The target was gamma-glutamylcyclotransferase from Gammaproteobacteria.

Target sequence: MNSLFVYGSLAPGQSNQHLLAELPGSWQPAHVQGRLEQLSRGAAKGYLAIELDDKADEVPGLLFCSKALAGFWPRLDAFEGVAYRRVLTSARLENGSQVEAYVYEINRR

Starting binder sequence: NNGIRMFLFRLGGRHAAIYVTPDRVSYRLYRRRSSRRTRRRARRLARLARRMSAESFNALLREVSR

Computed backbone of the complex, before any changes:
């Protein structure tokens, strides 16, 4: 899987954009159904986390597509840490198409 | 990379995004059925996105989100 849905600090224009800026790829608007939460405790305090829910409203974000993600996932997993878990989801593009993508969802454990 | 940048914020207690490319600015609201007032506020903010530095615009959006 060479796609990541980004809705927080990793996005271009956001505080941690530098992490993905090293990778060649494409960005386009997308949406994922879920609820956004702003984390209130721990090392991730202040950051956004989605809880996926296919009956919820859509969360706006960007779909990042890059073949370079294949070797980069461990770096991203370490960066996001224990507050998040990487899962597959369906993202809706501007043209209405649904595509599979990874997303970092809140980790409730 | 098509030069797109995304700015995340809260408007009317809901999450929103402003997308900026070299050619245009657009916005997306968390809820599709937002009020006319909320949509007007989003458009006003979107018009500012290209006139401000990213740092200044993020600071503005943080104030709006309160």
């Amino acid at each position: 899987m060479n796609s990541l849905f980004v809705y927080g600090s990793l996005a271009p224009g956001q505080s941690n954009q530098h992490l993905l800026a090293e990778l060649p790829g494409s960005w386009q608007p997308a949406h994922v159904q879920g609820r956004l939460e702003q984390l209130s405790r721990g090392a991730a305090k202040g950051y956004l986390a989605i809880e996926l829910d296919d009956k919820a409203d859509e969360v706006p974000g960007l779909l990042f597509c890059s073949k370079a993600l294949a070797g980069f996932w461990p770096r991203l997993d370490a960066f996001e840490g224990v507050a998040y878990r990487r899962v597959l989801t369906s993202a809706r593009l501007e043209n209405g198409s649904q595509v599979e993508a990874y997303v970092y969802e809140i980790n409730r454990r | 990379n098509n030069g797109i940048r995304m700015f995340l914020f809260r408007l009317g207690g809901r999450h929103a995004a402003i997308y900026v490319t070299p050619d245009r600015v657009s916005y997306r609201l968390y809820r599709r059925r937002s009020s006319r007032r909320t949509r007007r506020r989003a458009r006003r903010l979107a018009r500012l996105a290209r006139r401000m530095s990213a740092e200044s615009f993020n600071a503005l959006l943080r104030e709006v989100s309160r």

Every structure and effect on binding described here came from computation rather than experiment.

## Candidate 1: R28N

With R28N, in its third strand, the binder was predicted to bind worse than the starting design. R28 had rested against target H31. The mutant could not be placed reliably on the target, but asparagine may have been too short to replace that contact.

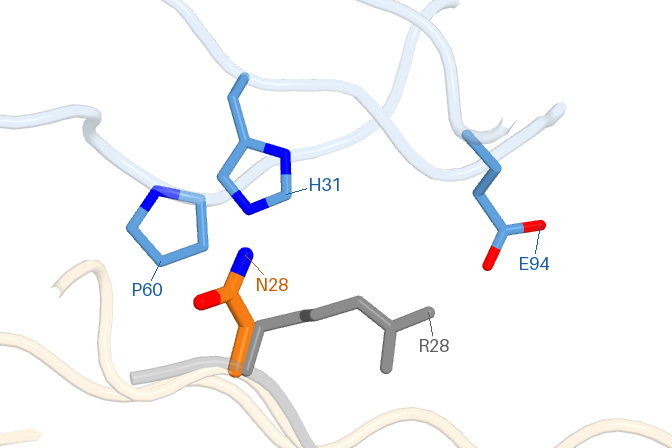
R28N overlaid on the earlier pose, with the old side chain gray, the new one orange and target H31, P60 and E94 blue. Each close-up shows one of several predicted models, with close polar atoms joined by dashes; the description keeps to bonds found in a majority of the models.

## Candidate 2: I4M/R5L/Y19L

I4M/R5L/Y19L was expected to be a far weaker binder. The binder's loop residue I4 had lain against target W27, P29 and L62, and R5, in strand 1, against target P12 and G13. Y19, in strand 2, had covered target P29, G61 and L62 and hydrogen-bonded to the G61 backbone. The new pose was uncertain, and no single mutation could be blamed.

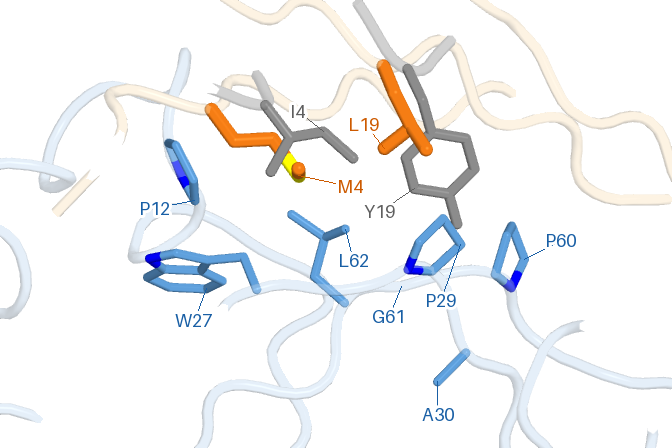
I4M and Y19L overlaid on the earlier pose, near target W27, P29, G61 and L62.

## Candidate 3: L8Y

The strand 1 mutation L8Y was predicted to bind worse. Leucine had sat against target G8. No dependable pose emerged for tyrosine, although a bulky ring might have fitted poorly so near the target's backbone.

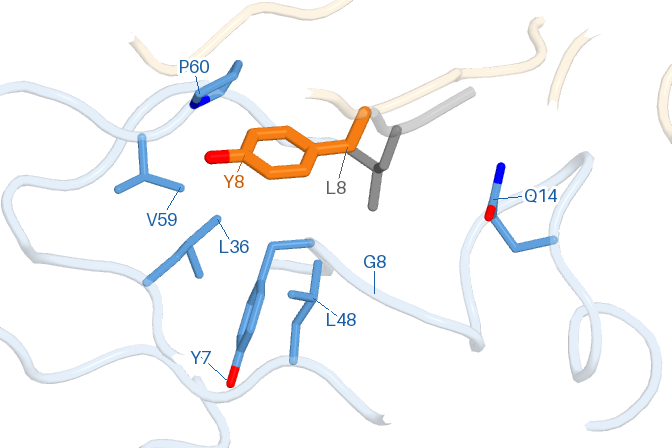
L8Y with target Y7, G8, Q14 and L36.

## Candidate 4: L8P

At the same position, L8P was predicted to bind far better, and it became the running best. Where leucine had met target G8, proline lay against target Q14. Elsewhere, binder F7 gained contact with target G13, binder H15 hydrogen-bonded to the backbone of target L36, and binder N58 to target Q14. Proline is compact and restricts its own backbone, which may have seated the surrounding residues more favorably.

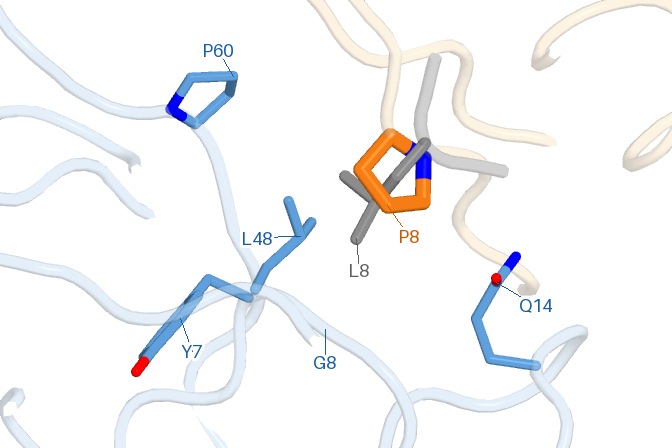
L8P with target Y7, G8 and Q14.

## Candidate 5: M6I/Y19D/Y30M

Compared with the new running best, M6I/Y19D/Y30M was expected to be a much weaker binder. M6, in strand 1, had nestled among target Y7, A11, G61 and L62. Binder Y19 had shared part of that surface, while loop residue Y30 had touched target D57. Putting a charged aspartate on a largely nonpolar patch was plausibly costly, but the pose was unresolved and the mutations' effects could not be separated.

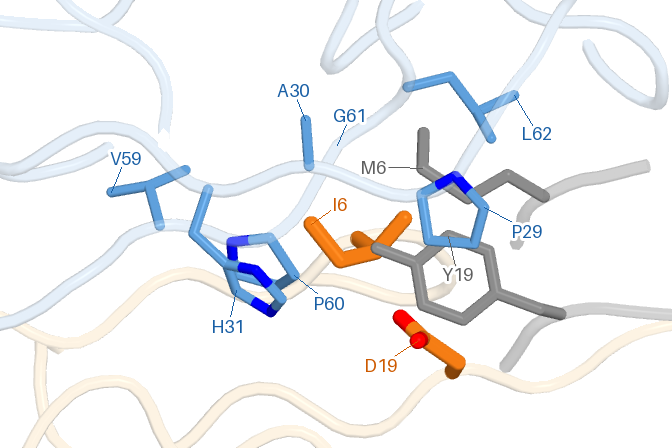
M6I and Y19D superimposed on the earlier pose, beside target P29, P60, G61 and L62.

## Candidate 6: R28K/Y30T/R32E

R28K/Y30T/R32E was predicted to bind far worse. In the running best, R28 contacted target H31 and formed a salt bridge with target E94, while the binder's Y30 leaned on target D57 and its loop neighbor R32 grazed it. Glutamate might have been repelled by that aspartate, though no trustworthy pose was available to show it.

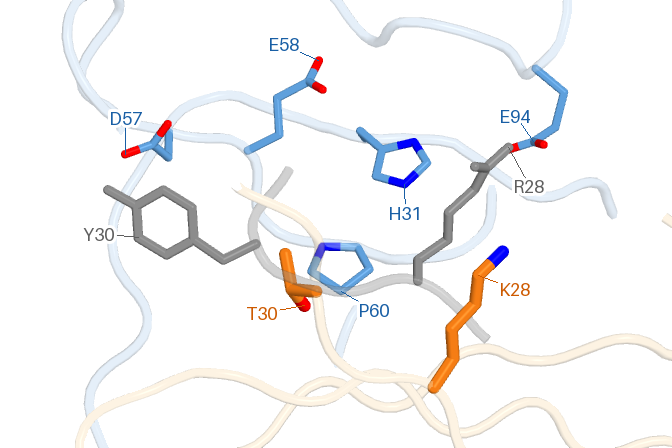
R28K and Y30T overlaid on the earlier pose, near target H31, D57 and E94.

## Candidate 7: N2F/Y30H/R32Y

The loop mutations N2F/Y30H/R32Y gave a candidate expected to bind much worse. Binder N2 had only brushed target W27, and binder Y30 and R32 had lain by target D57. The mutant's placement was uncertain, and these modest contacts did not explain so large a loss.

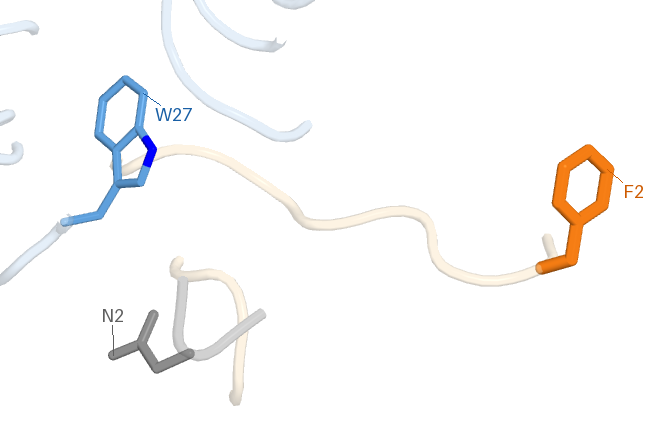
N2F superimposed on the earlier pose, beside target W27.

## Candidate 8: N2L/R28D

A far weaker binder was predicted for N2L/R28D. L2 made no lasting contact in place of the light touch on target W27. D28 hydrogen-bonded to target H31 and met target P60, but the salt bridge to target E94 was gone. Reversing the charge near a glutamate may have outweighed the new contacts, although R28D was not tested alone.

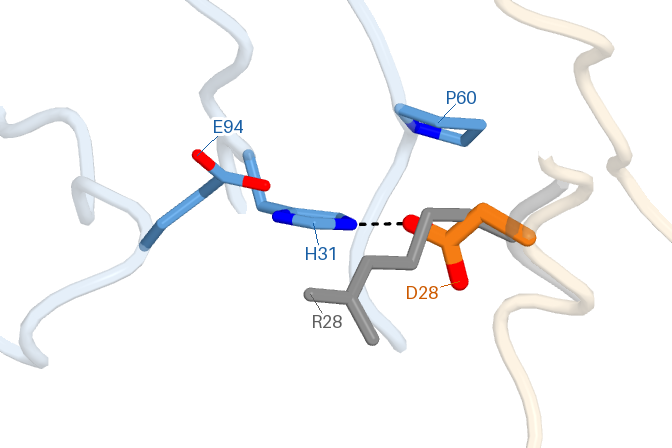
R28D with target H31, P60 and E94.

## Candidate 9: N1D/R24E/Y30S

N1D/R24E/Y30S was predicted to bind better, and all three mutations joined L8P in the running best. S30 kept the contact with target D57 and added a hydrogen bond to it, a natural pairing of a small hydroxyl side chain with aspartate. At the binder's N-terminus, D1 lost a backbone hydrogen bond to target G25 and merely skimmed target G25 and W27. Position 24, in strand 3, had no persistent contact before or after. Serine offered the most visible explanation, but its share was not isolated.

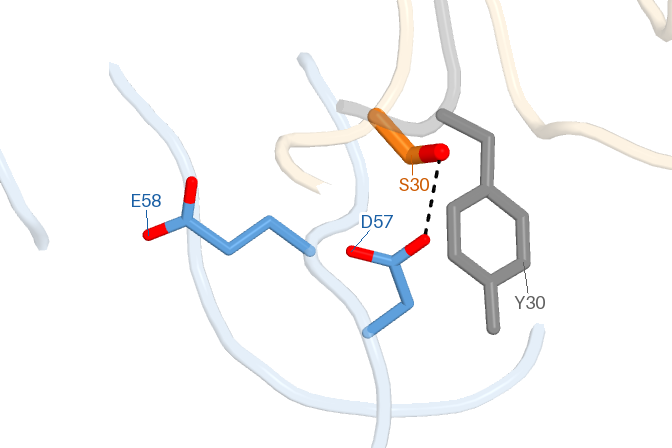
Y30S with target D57 and E58.

## Candidate 10: R10L/Y19R/R31K

R10L/Y19R/R31K was expected to be a far weaker binder. In strand 1, L10 lost a marginal contact with target L36. R19 still met target P29 and hydrogen-bonded to the backbones of target A30 and G61, but lacked tyrosine's close fit against G61 and L62. In the binder's loop, K31 kept a backbone hydrogen bond to target D57 but no longer rested on target E58 and R92. Added hydrogen bonding apparently could not make up for the lost packing.

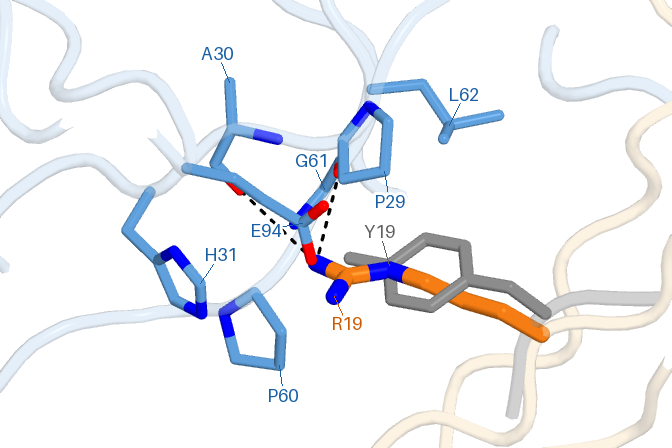
Y19R with target P29, A30, G61 and L62.

## Candidate 11: A54D/S56E

With A54D/S56E in helix 2, the design was predicted to bind far worse. A54 had grazed target G13, D54 grazed target G13 and Q17, and binder position 56 had no stable contact either way. Farther off, binder I4 lost its packing against target P29, as did binder S30 against target D57. The acidic pair may therefore have acted indirectly, by shifting how the binder sat.

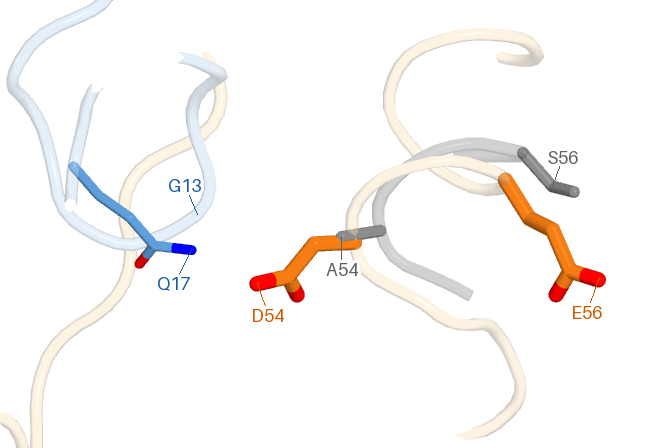
A54D and S56E with target G13 and Q17.

## Candidate 12: R32K

R32K left predicted binding about the same and was not kept. Lysine preserved the packing and backbone hydrogen bond with target D57, while giving up arginine's salt bridge to it and a hydrogen bond to the backbone of target K55. Those bonds seemed to add little, as often happens when water competes for polar groups.

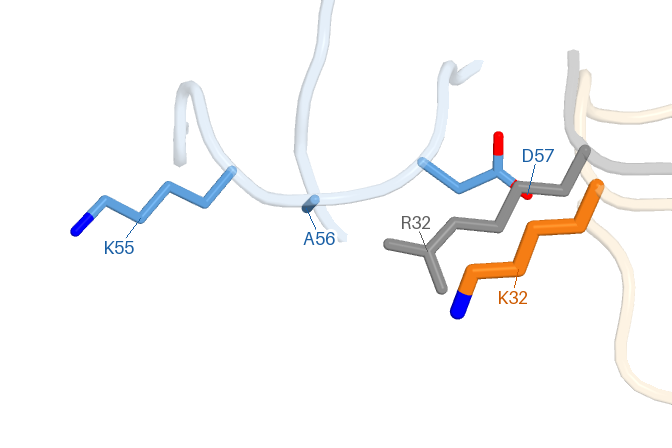
R32K with target K55, A56 and D57.

## Candidate 13: M6Q

M6Q was expected to make a weaker binder. Glutamine retained the main-chain hydrogen bonds to target P12 and Q14 and the contacts with target A11, G61 and L62. It also gained a hydrogen bond to the backbone of target P60, but lost contact with target Y7. This site probably preferred methionine's nonpolar surface to an amide, which is costly to strip of water.

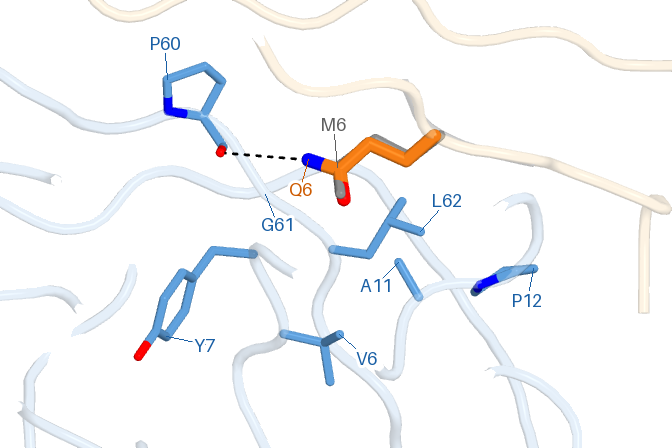
M6Q with target Y7, A11, P60 and L62.

## Candidate 14: R5D/R31K

R5D/R31K was predicted to bind much worse. Binder R5 had stretched over target P12 and G13, and binder R31 over target E58 and R92. The new contacts could not be modelled with confidence. Aspartate offers little surface for packing, but R31K had also appeared in candidate 10, so either mutation could have contributed.

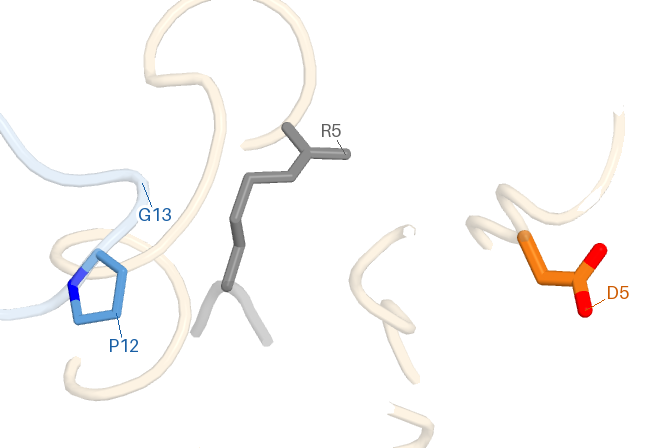
R5D overlaid on the earlier pose, beside target P12 and G13.

## Candidate 15: M6A/R31E

A weaker binder was expected from M6A/R31E. A6 kept the main-chain hydrogen bonds and the contact with target L62, but no longer reached target Y7, A11 or G61. E31 had no sustained contact, and binder S30 stopped resting against target D57. An underfilled site at position 6 and a loosened loop were both plausible causes.

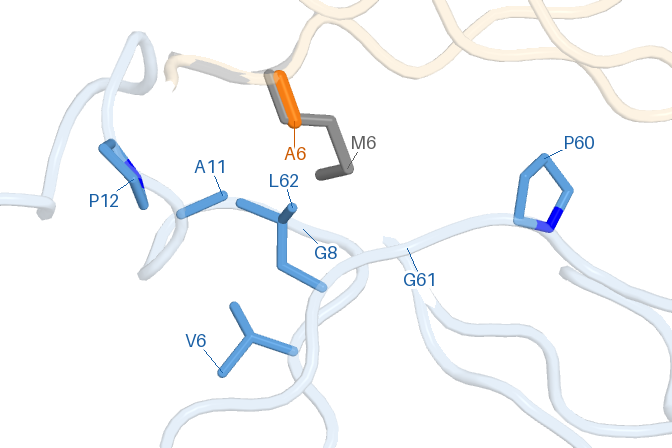
M6A with target A11, P12, G61 and L62.

## Candidate 16: A16N

A16N, in strand 2, was predicted to bind about as well as the running best and was not carried forward. Both side chains only skimmed target P60. Packing was lost between binder H15, S30 and R31 and target V59, D57 and E58, respectively, so the contacts alone did not explain the unchanged outcome.

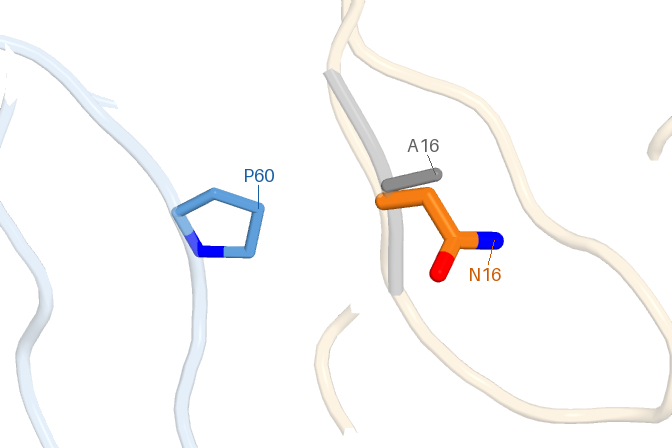
A16N with target P60.

## Candidate 17: M6Y/H15L

M6Y/H15L was expected to be a stronger binder and became the running best. Y6 kept all of methionine's contacts, including target Y7, and added both packing against target P60 and a hydrogen bond to its backbone. Glutamine had made such a bond too, suggesting that any benefit from tyrosine also needed its broad ring. In strand 2, L15 lost histidine's hydrogen bond to the backbone of target L36 but stayed against target L36 and V59, suitable nonpolar partners for leucine. Neither mutation was tested alone.

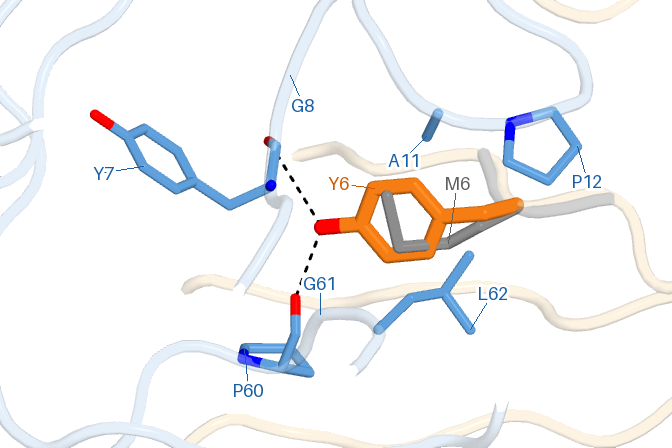
M6Y with target Y7, A11, P60, G61 and L62.

## Candidate 18: I4F/R32D

Against this running best, I4F/R32D was predicted to bind worse. Like isoleucine, F4 met target W27, P29 and L62, but binder R5 lost its contact with target P12, and binder F7 with target G13. The larger ring may have displaced the adjoining strand. D32 made no consistent contact, whereas R32 had sat near the like charge of target R92; any relief of that repulsion was evidently insufficient.

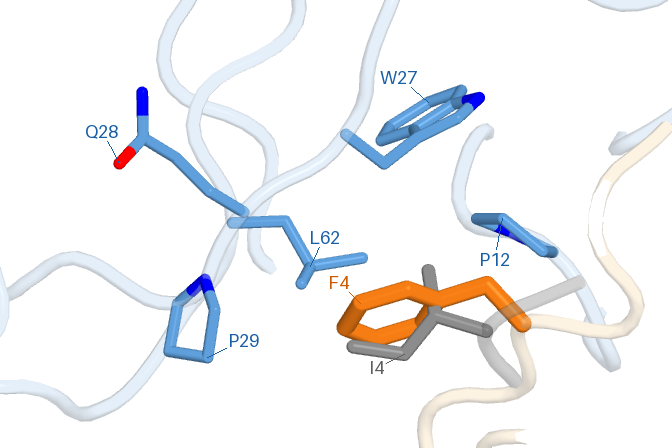
I4F with target P12, W27, P29 and L62.

## Candidate 19: R5Y

Predicted binding was essentially unchanged by R5Y, so the running best stood. Tyrosine lay over target P12 and G13 just as arginine had, suggesting that covering this loop mattered more than carrying a positive charge.

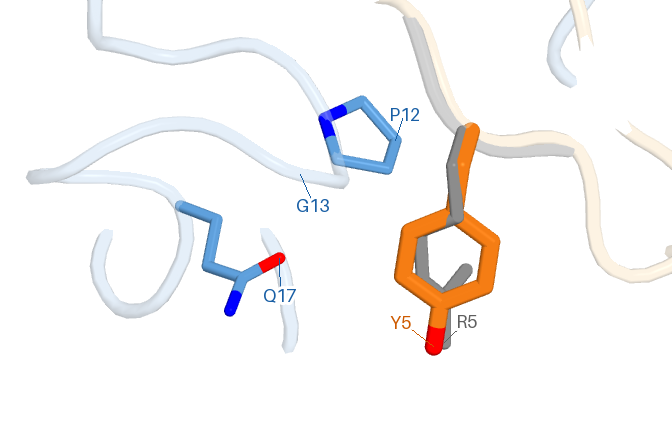
R5Y with target P12, G13 and Q17.

## The overall best design

Candidate 17 was the overall best, carrying N1D/M6Y/L8P/H15L/R24E/Y30S. It was predicted to bind far better than the starting design, and its interface was modelled with confidence.

Final binder sequence: DNGIRYFPFRLGGRLAAIYVTPDEVSYRLSRRRSSRRTRRRARRLARLARRMSAESFNALLREVSR

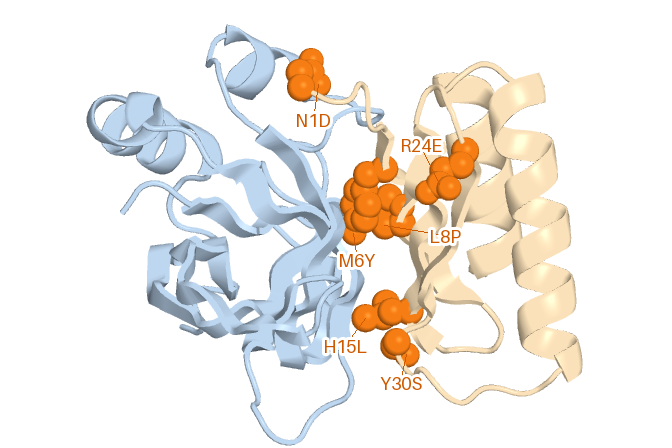
The final complex, with the target pale blue, the binder pale orange and the side chains that differ from the start as orange spheres.

## What the predictions favored

The predictions favored close, largely nonpolar packing by the binder's first two strands. Position 6 suited a large side chain, methionine or tyrosine, spanning target Y7 to L62 while its backbone bonded to target P12 and Q14. Proline at binder position 8 gave the only large gain, and position 5 accepted arginine or tyrosine over target P12 and G13. Around them, binder I4 and Y19 covered target P29 and L62, binder L15 met target L36 and V59, and binder A17 met target P60.

Among polar contacts, the favored design kept binder R28 against target H31 and E94, and binder N58 hydrogen-bonded to target G13 and Q14. Its loop carried S30 and R31, the latter ending in a salt bridge with target D57.

Single mutations argued against glutamine at binder position 6, tyrosine at 8 and asparagine at 28. Less directly, combined mutations argued against replacing Y19, shrinking position 6, enlarging position 4, or placing acidic residues at 5, 28, 31, 32, 54 and 56. Across these candidates, the predictions did not favor gaining a hydrogen bond at the expense of a well-packed side chain.